Editing a minibinder against the ATP synthase epsilon chain

The target is the ATP synthase epsilon chain from an Alphaproteobacteria bacterium.

Target sequence: MRSPRPSGWPRKPPERARDAVAGRRHSSRDRAMSEAFQYELVTPERQVGDGEAVEIVLPGEEGDFGVLAGHAPVMAQLRPGLIEIRTREGEDFSRRVFVKGGFAQVSGERVILLVEECLDPAETSLEDLKKRIHAREIDLDDARDDLERAAAERDLAWMRALAEILERGI

Starting binder: MSILEKLLRNFGLRVLEDFLYRNPDATEEEIEERIEIYMDMMEAPMGGDPEMYQAIYEALEDLARRHLRRR

The predicted pose of the binder on its target:
Amino acid sequence: MRSPRPSGWPRKPPERARDAVAGRRHSSRDRAMSEAFQYELVTPERQVGDGEAVEIVLPGEEGDFGVLAGHAPVMAQLRPGLIEIRTREGEDFSRRVFVKGGFAQVSGERVILLVEECLDPAETSLEDLKKRIHAREIDLDDARDDLERAAAERDLAWMRALAEILERGI
Amino acid sequence: MSILEKLLRNFGLRVLEDFLYRNPDATEEEIEERIEIYMDMMEAPMGGDPEMYQAIYEALEDLARRHLRRR
Repeated sequence: MRSPRPSGWPRKPPERARDAVAGRRHSSRDRAMSEAFQYELVTPERQVGDGEAVEIVLPGEEGDFGVLAGHAPVMAQLRPGLIEIRTREGEDFSRRVFVKGGFAQVSGERVILLVEECLDPAETSLEDLKKRIHAREIDLDDARDDLERAAAERDLAWMRALAEILERGI
Repeated sequence: MSILEKLLRNFGLRVLEDFLYRNPDATEEEIEERIEIYMDMMEAPMGGDPEMYQAIYEALEDLARRHLRRR
């Protein structure tokens, strides 16, 4: 007798992946030798990018923090802000991506960045963004249930963070 | 529930809430497809943990069912 499980059935049985948190422990001196590590930047719909980096700076809820090769395992929630990726030692950050929030899983030689959405700040008009902020503030005032309120609050959080970045020139 | 599971569950709920807000007339099929896309992308972060997968999937389905009944 077949029935689809109404909720929660795995789409496929997961095979235990290699333990991505089984990481190397590196002294700070070893990390200064510009070891590269792998990263993935994903949204809930797709993988946005992947590659090698020598440093990634993340907008953690408790403050910005940097990740180098061999960083201790950590799982951190990300506030809306910039992810900055350095791909070569001795050079400036090669990539800056604004994210609307997310989560970082750091383990060994691999970093997974799960983000709600990515934006290029250079393609965002501050004037248009301010209009969107005002419209969303009205939506928050008019919210009729928790779903509408939560969505408006989340949108305001990232839009205000992006506006601040654009005003400062980061 | 582990810290990882709580974070991934909460992230998934936020993603689904945003989708439902932006698509108030989404069909049951469209909502299920959105949940499946999320779960597919999150398999690697979950490290292949079937109990975590099941728990998160159930939380997303519960939100979807509540939304559909309210309409």

Every structure and binding outcome here is a computational prediction, not a measurement.

1. What is the verdict on L4E/F11L/R34N: tighter, looser or the same binding? Prediction: looser. In the starting binder, L4 and F11 on helix 1 touch a largely hydrophobic target patch, L4 at M75 and F103, and F11 around G102 and L114. R34 on helix 2 forms a salt bridge with target E45. The mutant has no reliable placement, and no single edit can be blamed.

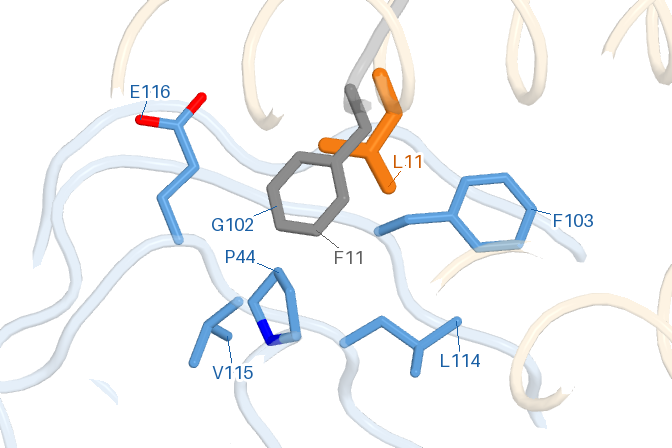
F11L beside target G102, L114 and E116, with the old side chain gray, the new one orange and target residues blue. Here and below, any dashes link polar atoms that lie close in one sampled model; some don't hold up in repeat predictions, and the text doesn't count them.

2. Compared with the running best, does E17R/I37V/D40Y improve binding? Prediction: no, binding is on a par. The binder shifts, and R17 gives up the glutamate's salt bridge to target R154 and its contact with L147. V37 still meets target E45 and adds P14, while Y40 only grazes P13 and P14. The changes may offset one another, or each may matter little.

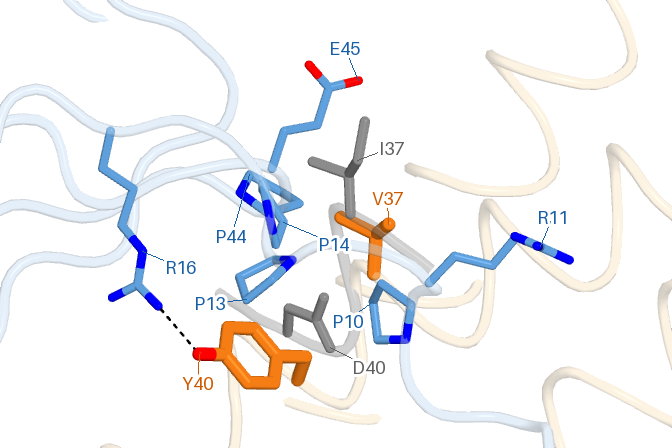
D40Y and I37V near target P13, P14 and E45.

3. Would P45V outcompete the running best for the target? Prediction: yes, plausibly by a wide margin. The proline in binder helix 2 touches target L114, whereas valine reaches F103, Q105 and I112. Its compact branched side chain probably suits this mostly nonpolar surface, and removing proline may also ease the helix. P45V is carried forward.

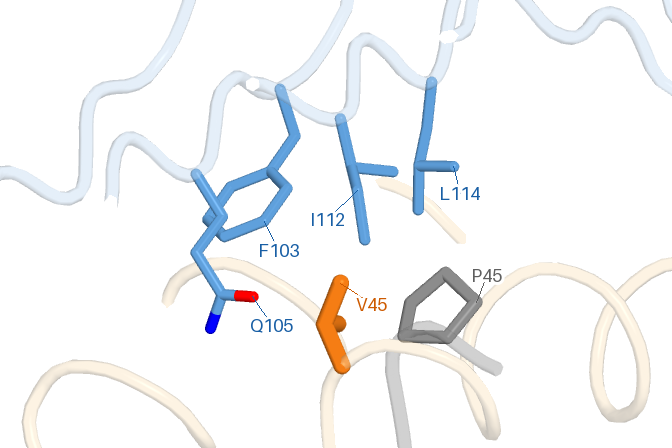
P45V among target F103, Q105, I112 and L114.

4. Does V45I weaken or strengthen the association with the target? Prediction: it weakens it. Isoleucine keeps target F103 and I112 but trades Q105 for L114. It adds just one carbon, so the site seems to care about size and shape as well as hydrophobicity.

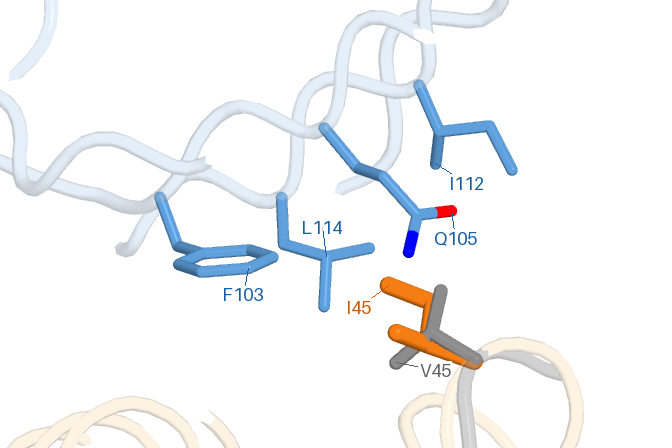
V45I with target F103, Q105, I112 and L114, the old binder laid onto the new pose.

5. Is binding tighter, looser or the same with V15K? Prediction: much looser. Both side chains lie against target E116 from binder helix 1, so the contacts do not explain the drop. Lysine forms no salt bridge with that glutamate, and may pay for shedding water around its charge without getting anything back.

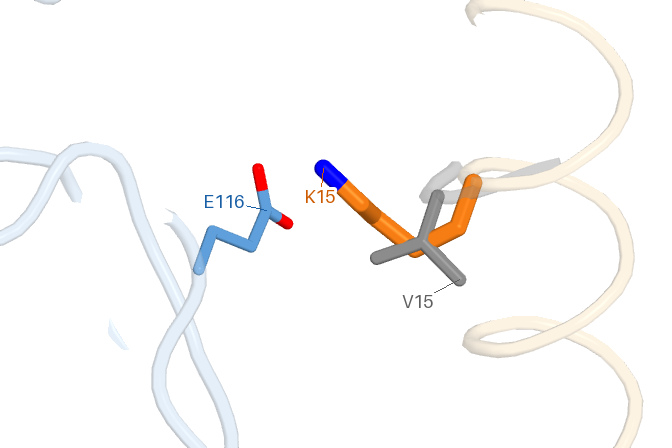
V15K next to target E116.

6. Does L7I/V15R/D18Y bind better than the running best? Prediction: no, binding declines sharply. Before these helix 1 edits, L7 rests on target M75, Q77 and F103, V15 meets E116, and D18 sits near the similarly charged D155. Afterwards the binder's position is uncertain. Another positive charge at binder position 15 is a suspect, given V15K, but is not isolated here.

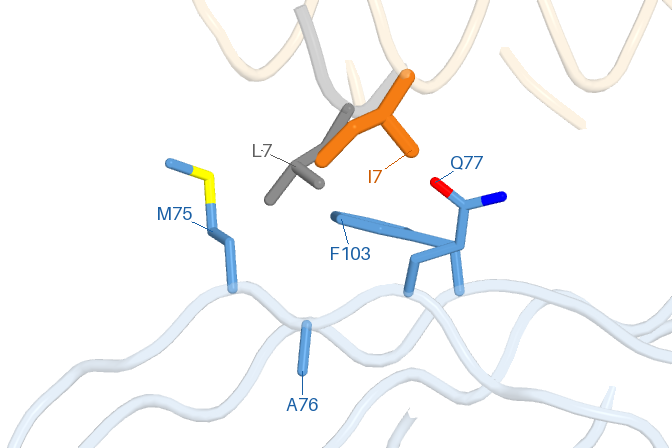
L7I beside target M75, A76, Q77 and F103.

7. Would L8S/R34I/Y38E beat the running best to the target? Prediction: no, plausibly it would lose badly. S8 still touches target F103, though with a small polar side chain. As the binder shifts, I34 loses the salt bridge to target E45, and E38 loses the tyrosine's contact with target P44. Helix 2 thus gives up two holds on one target loop, which may contribute.

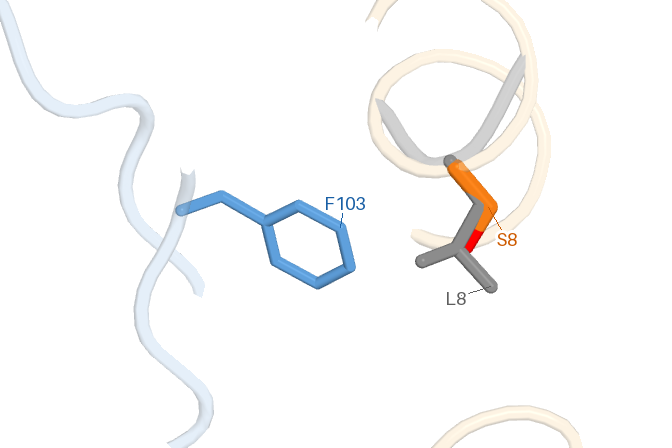
L8S beside target F103, the old binder laid onto the new pose.

8. Does L4R/L8I/R34I strengthen or weaken the association? Prediction: it weakens it greatly, leaving no dependable pose. The edits replace both the leucines at 4 and 8, which lean on target F103, and remove the binder's salt bridge to E45. As in the first mutant, a charge replaces L4, plausibly a poor match for target M75 and F103, but other edits accompany it both times.

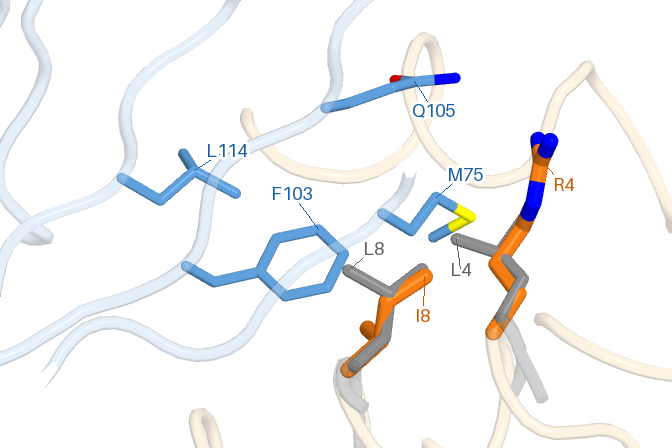
L4R and L8I near target M75, F103 and L114.

9. What is the call on S2D: tighter, looser or the same? Prediction: about the same. Neither serine nor aspartate makes lasting contact with the target from this loop at the binder's N-terminus, so the added charge probably just faces water. The running best stays as it is.

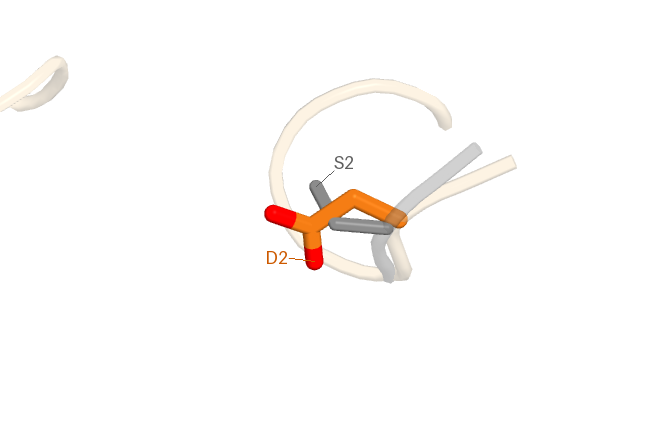
S2D, with the old binder laid onto the new pose and no target residue close enough to draw.

10. Does L8I/D18A/V45L improve on the running best? Prediction: no, binding declines steeply. I8 keeps target F103, and A18 removes a like-charge pairing with D155 while only brushing E116 and R154. L45 retains target F103 but loses Q105 and I112, and binder L4 slips off F103. This fits the idea that position 45 dislikes extra bulk, although the other edits may share the blame.

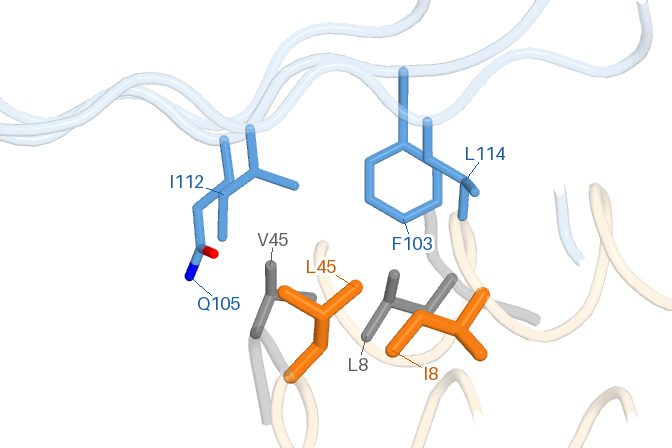
V45L and L8I near target F103, Q105, I112 and L114.

11. Would L7M outcompete the running best? Prediction: yes, plausibly it would. Methionine keeps target M75 and F103 and exchanges Q77 for A76. The binder shifts, bringing its F11 onto target P44 and F103 while its V45 leaves F103 and Q105. A flexible, unbranched side chain may let helix 1 settle more comfortably. L7M joins P45V.

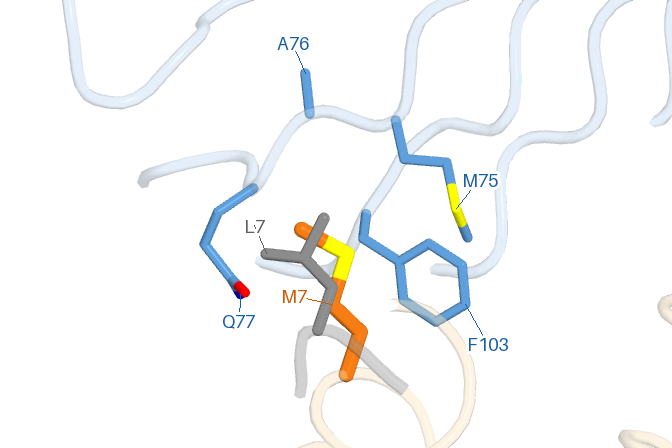
L7M against target M75, A76, Q77 and F103.

12. Does F11L/R14N weaken or strengthen the association? Prediction: it does neither. On helix 1, L11 keeps only target L114 and E116 from the phenylalanine's broad footprint. N14 stays against target R154 but loses the salt bridge to E116. Neither the ring nor that bridge appears essential here, and the edits are not kept.

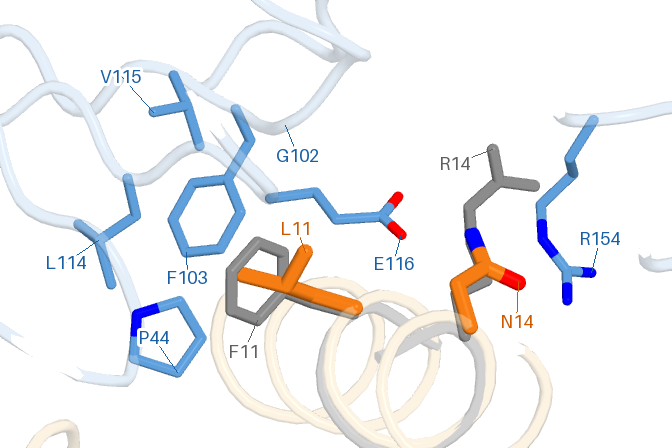
F11L and R14N near target F103, L114, E116 and R154.

13. Tighter, looser or the same with L8G/R34A/A44L? Prediction: about the same. G8 hardly reaches target F103, A34 loses the salt bridge to target E45, and binder position 44 makes no regular contact as alanine or leucine. This cautions against blaming earlier predicted losses simply on the removal of L8 or R34. The running best is unchanged.

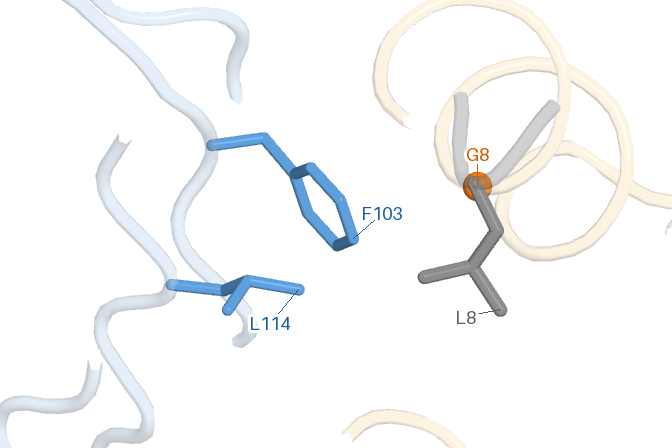
L8G near target F103 and L114.

14. Compared with the running best, does V15M/E43A/A44L improve binding? Prediction: yes, binding improves. M15 lies against target E116 without bringing a charge. On helix 2, position 43 stays clear of the target, but L44 now meets target V42, and binder V45 regains F103 as the pose shifts. Added nonpolar contact may help, though A44L was also in the previous, evenly matched mutant and no edit is isolated. All three are carried forward.

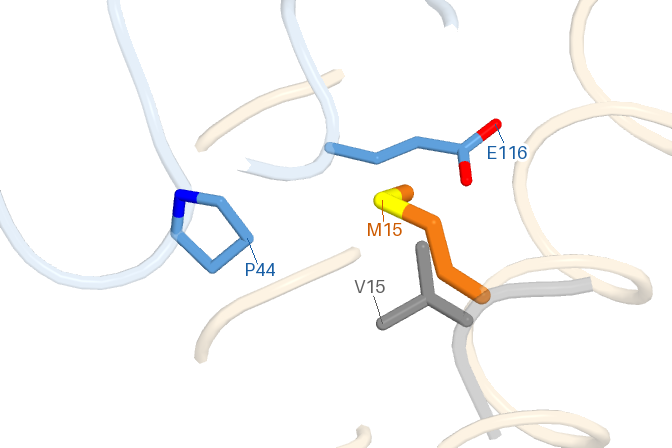
V15M beside target P44 and E116.

15. Would L4M/F11L win the target from the running best? Prediction: yes, plausibly it would. M4 touches target M75 and F103 just as leucine does. L11 keeps G102 and E116 but lets go of F103 and L114, and binder V45 loses a backbone hydrogen bond to target Q105. These contacts do not account for the gain, and neither edit is tested alone. Both are kept.

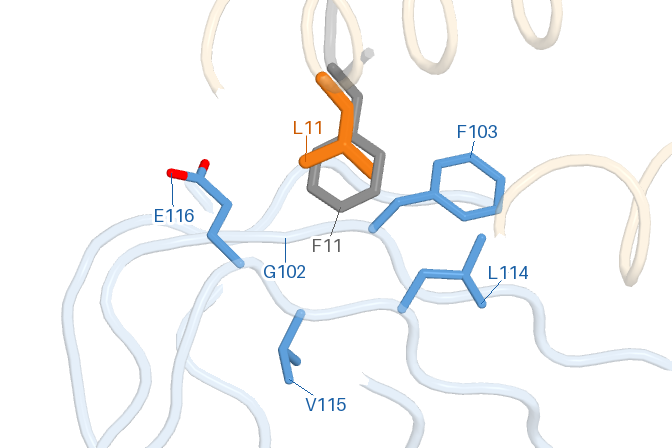
F11L among target G102, F103, L114 and E116.

16. Does D40E/M41I strengthen or weaken the association? Prediction: it weakens it greatly. On helix 2, D40 only skims target P10, and E40 makes no lasting contact. M41 spans target V42, T43, P44 and L114, whereas I41 reaches just P44 and E45. The binder shifts, and its M7 leaves target M75. Losing methionine's reach is the likelier cause, although the two edits are not separated.

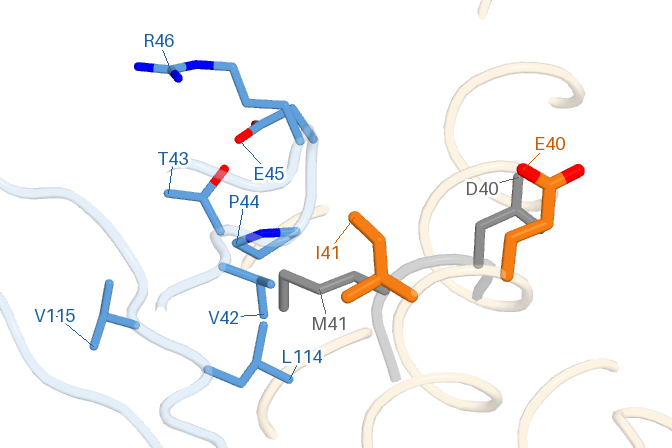
M41I and D40E near target V42, T43, P44, E45 and L114.

The best design overall is mutant 15, which carries L4M/L7M/F11L/V15M/E43A/A44L/P45V. It has a confidently modelled interface and is predicted to bind far better than the starting binder.

Final binder: MSIMEKMLRNLGLRMLEDFLYRNPDATEEEIEERIEIYMDMMALVMGGDPEMYQAIYEALEDLARRHLRRR

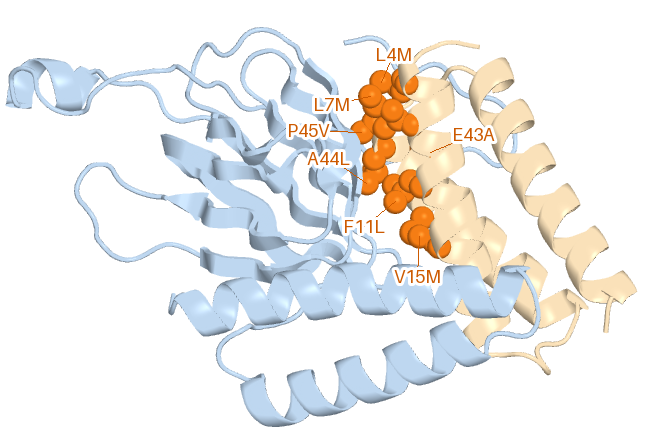
The final complex, with the target pale blue, the binder pale orange and side chains that differ from the start as orange spheres.

So what does this target want? The predictions favor nonpolar side chains fitted to the surface around its M75, F103, I112 and L114. On binder helix 1, that means methionine at 7, leucine or methionine at 4, and an uncharged valine or methionine at 15. Position 11 can take phenylalanine or leucine. On helix 2, they favor valine at 45 and probably a long, flexible methionine at 41, with I37 and Y38 resting on target P44.

Around this core, binder Y21 hydrogen-bonds to target R136, and binder R14, E17, R22 and R34 pair with target E116, R154, E117 and E45, respectively. The bridges from 14, 17 and 34 each disappear in a mutant with little predicted change, so they look negotiable.

The predictions argue against lysine at binder position 15 and proline or isoleucine at 45. With less certainty, since these edits come in combinations, they also discourage a charge at 4, arginine at 15, isoleucine at 41 and leucine at 45.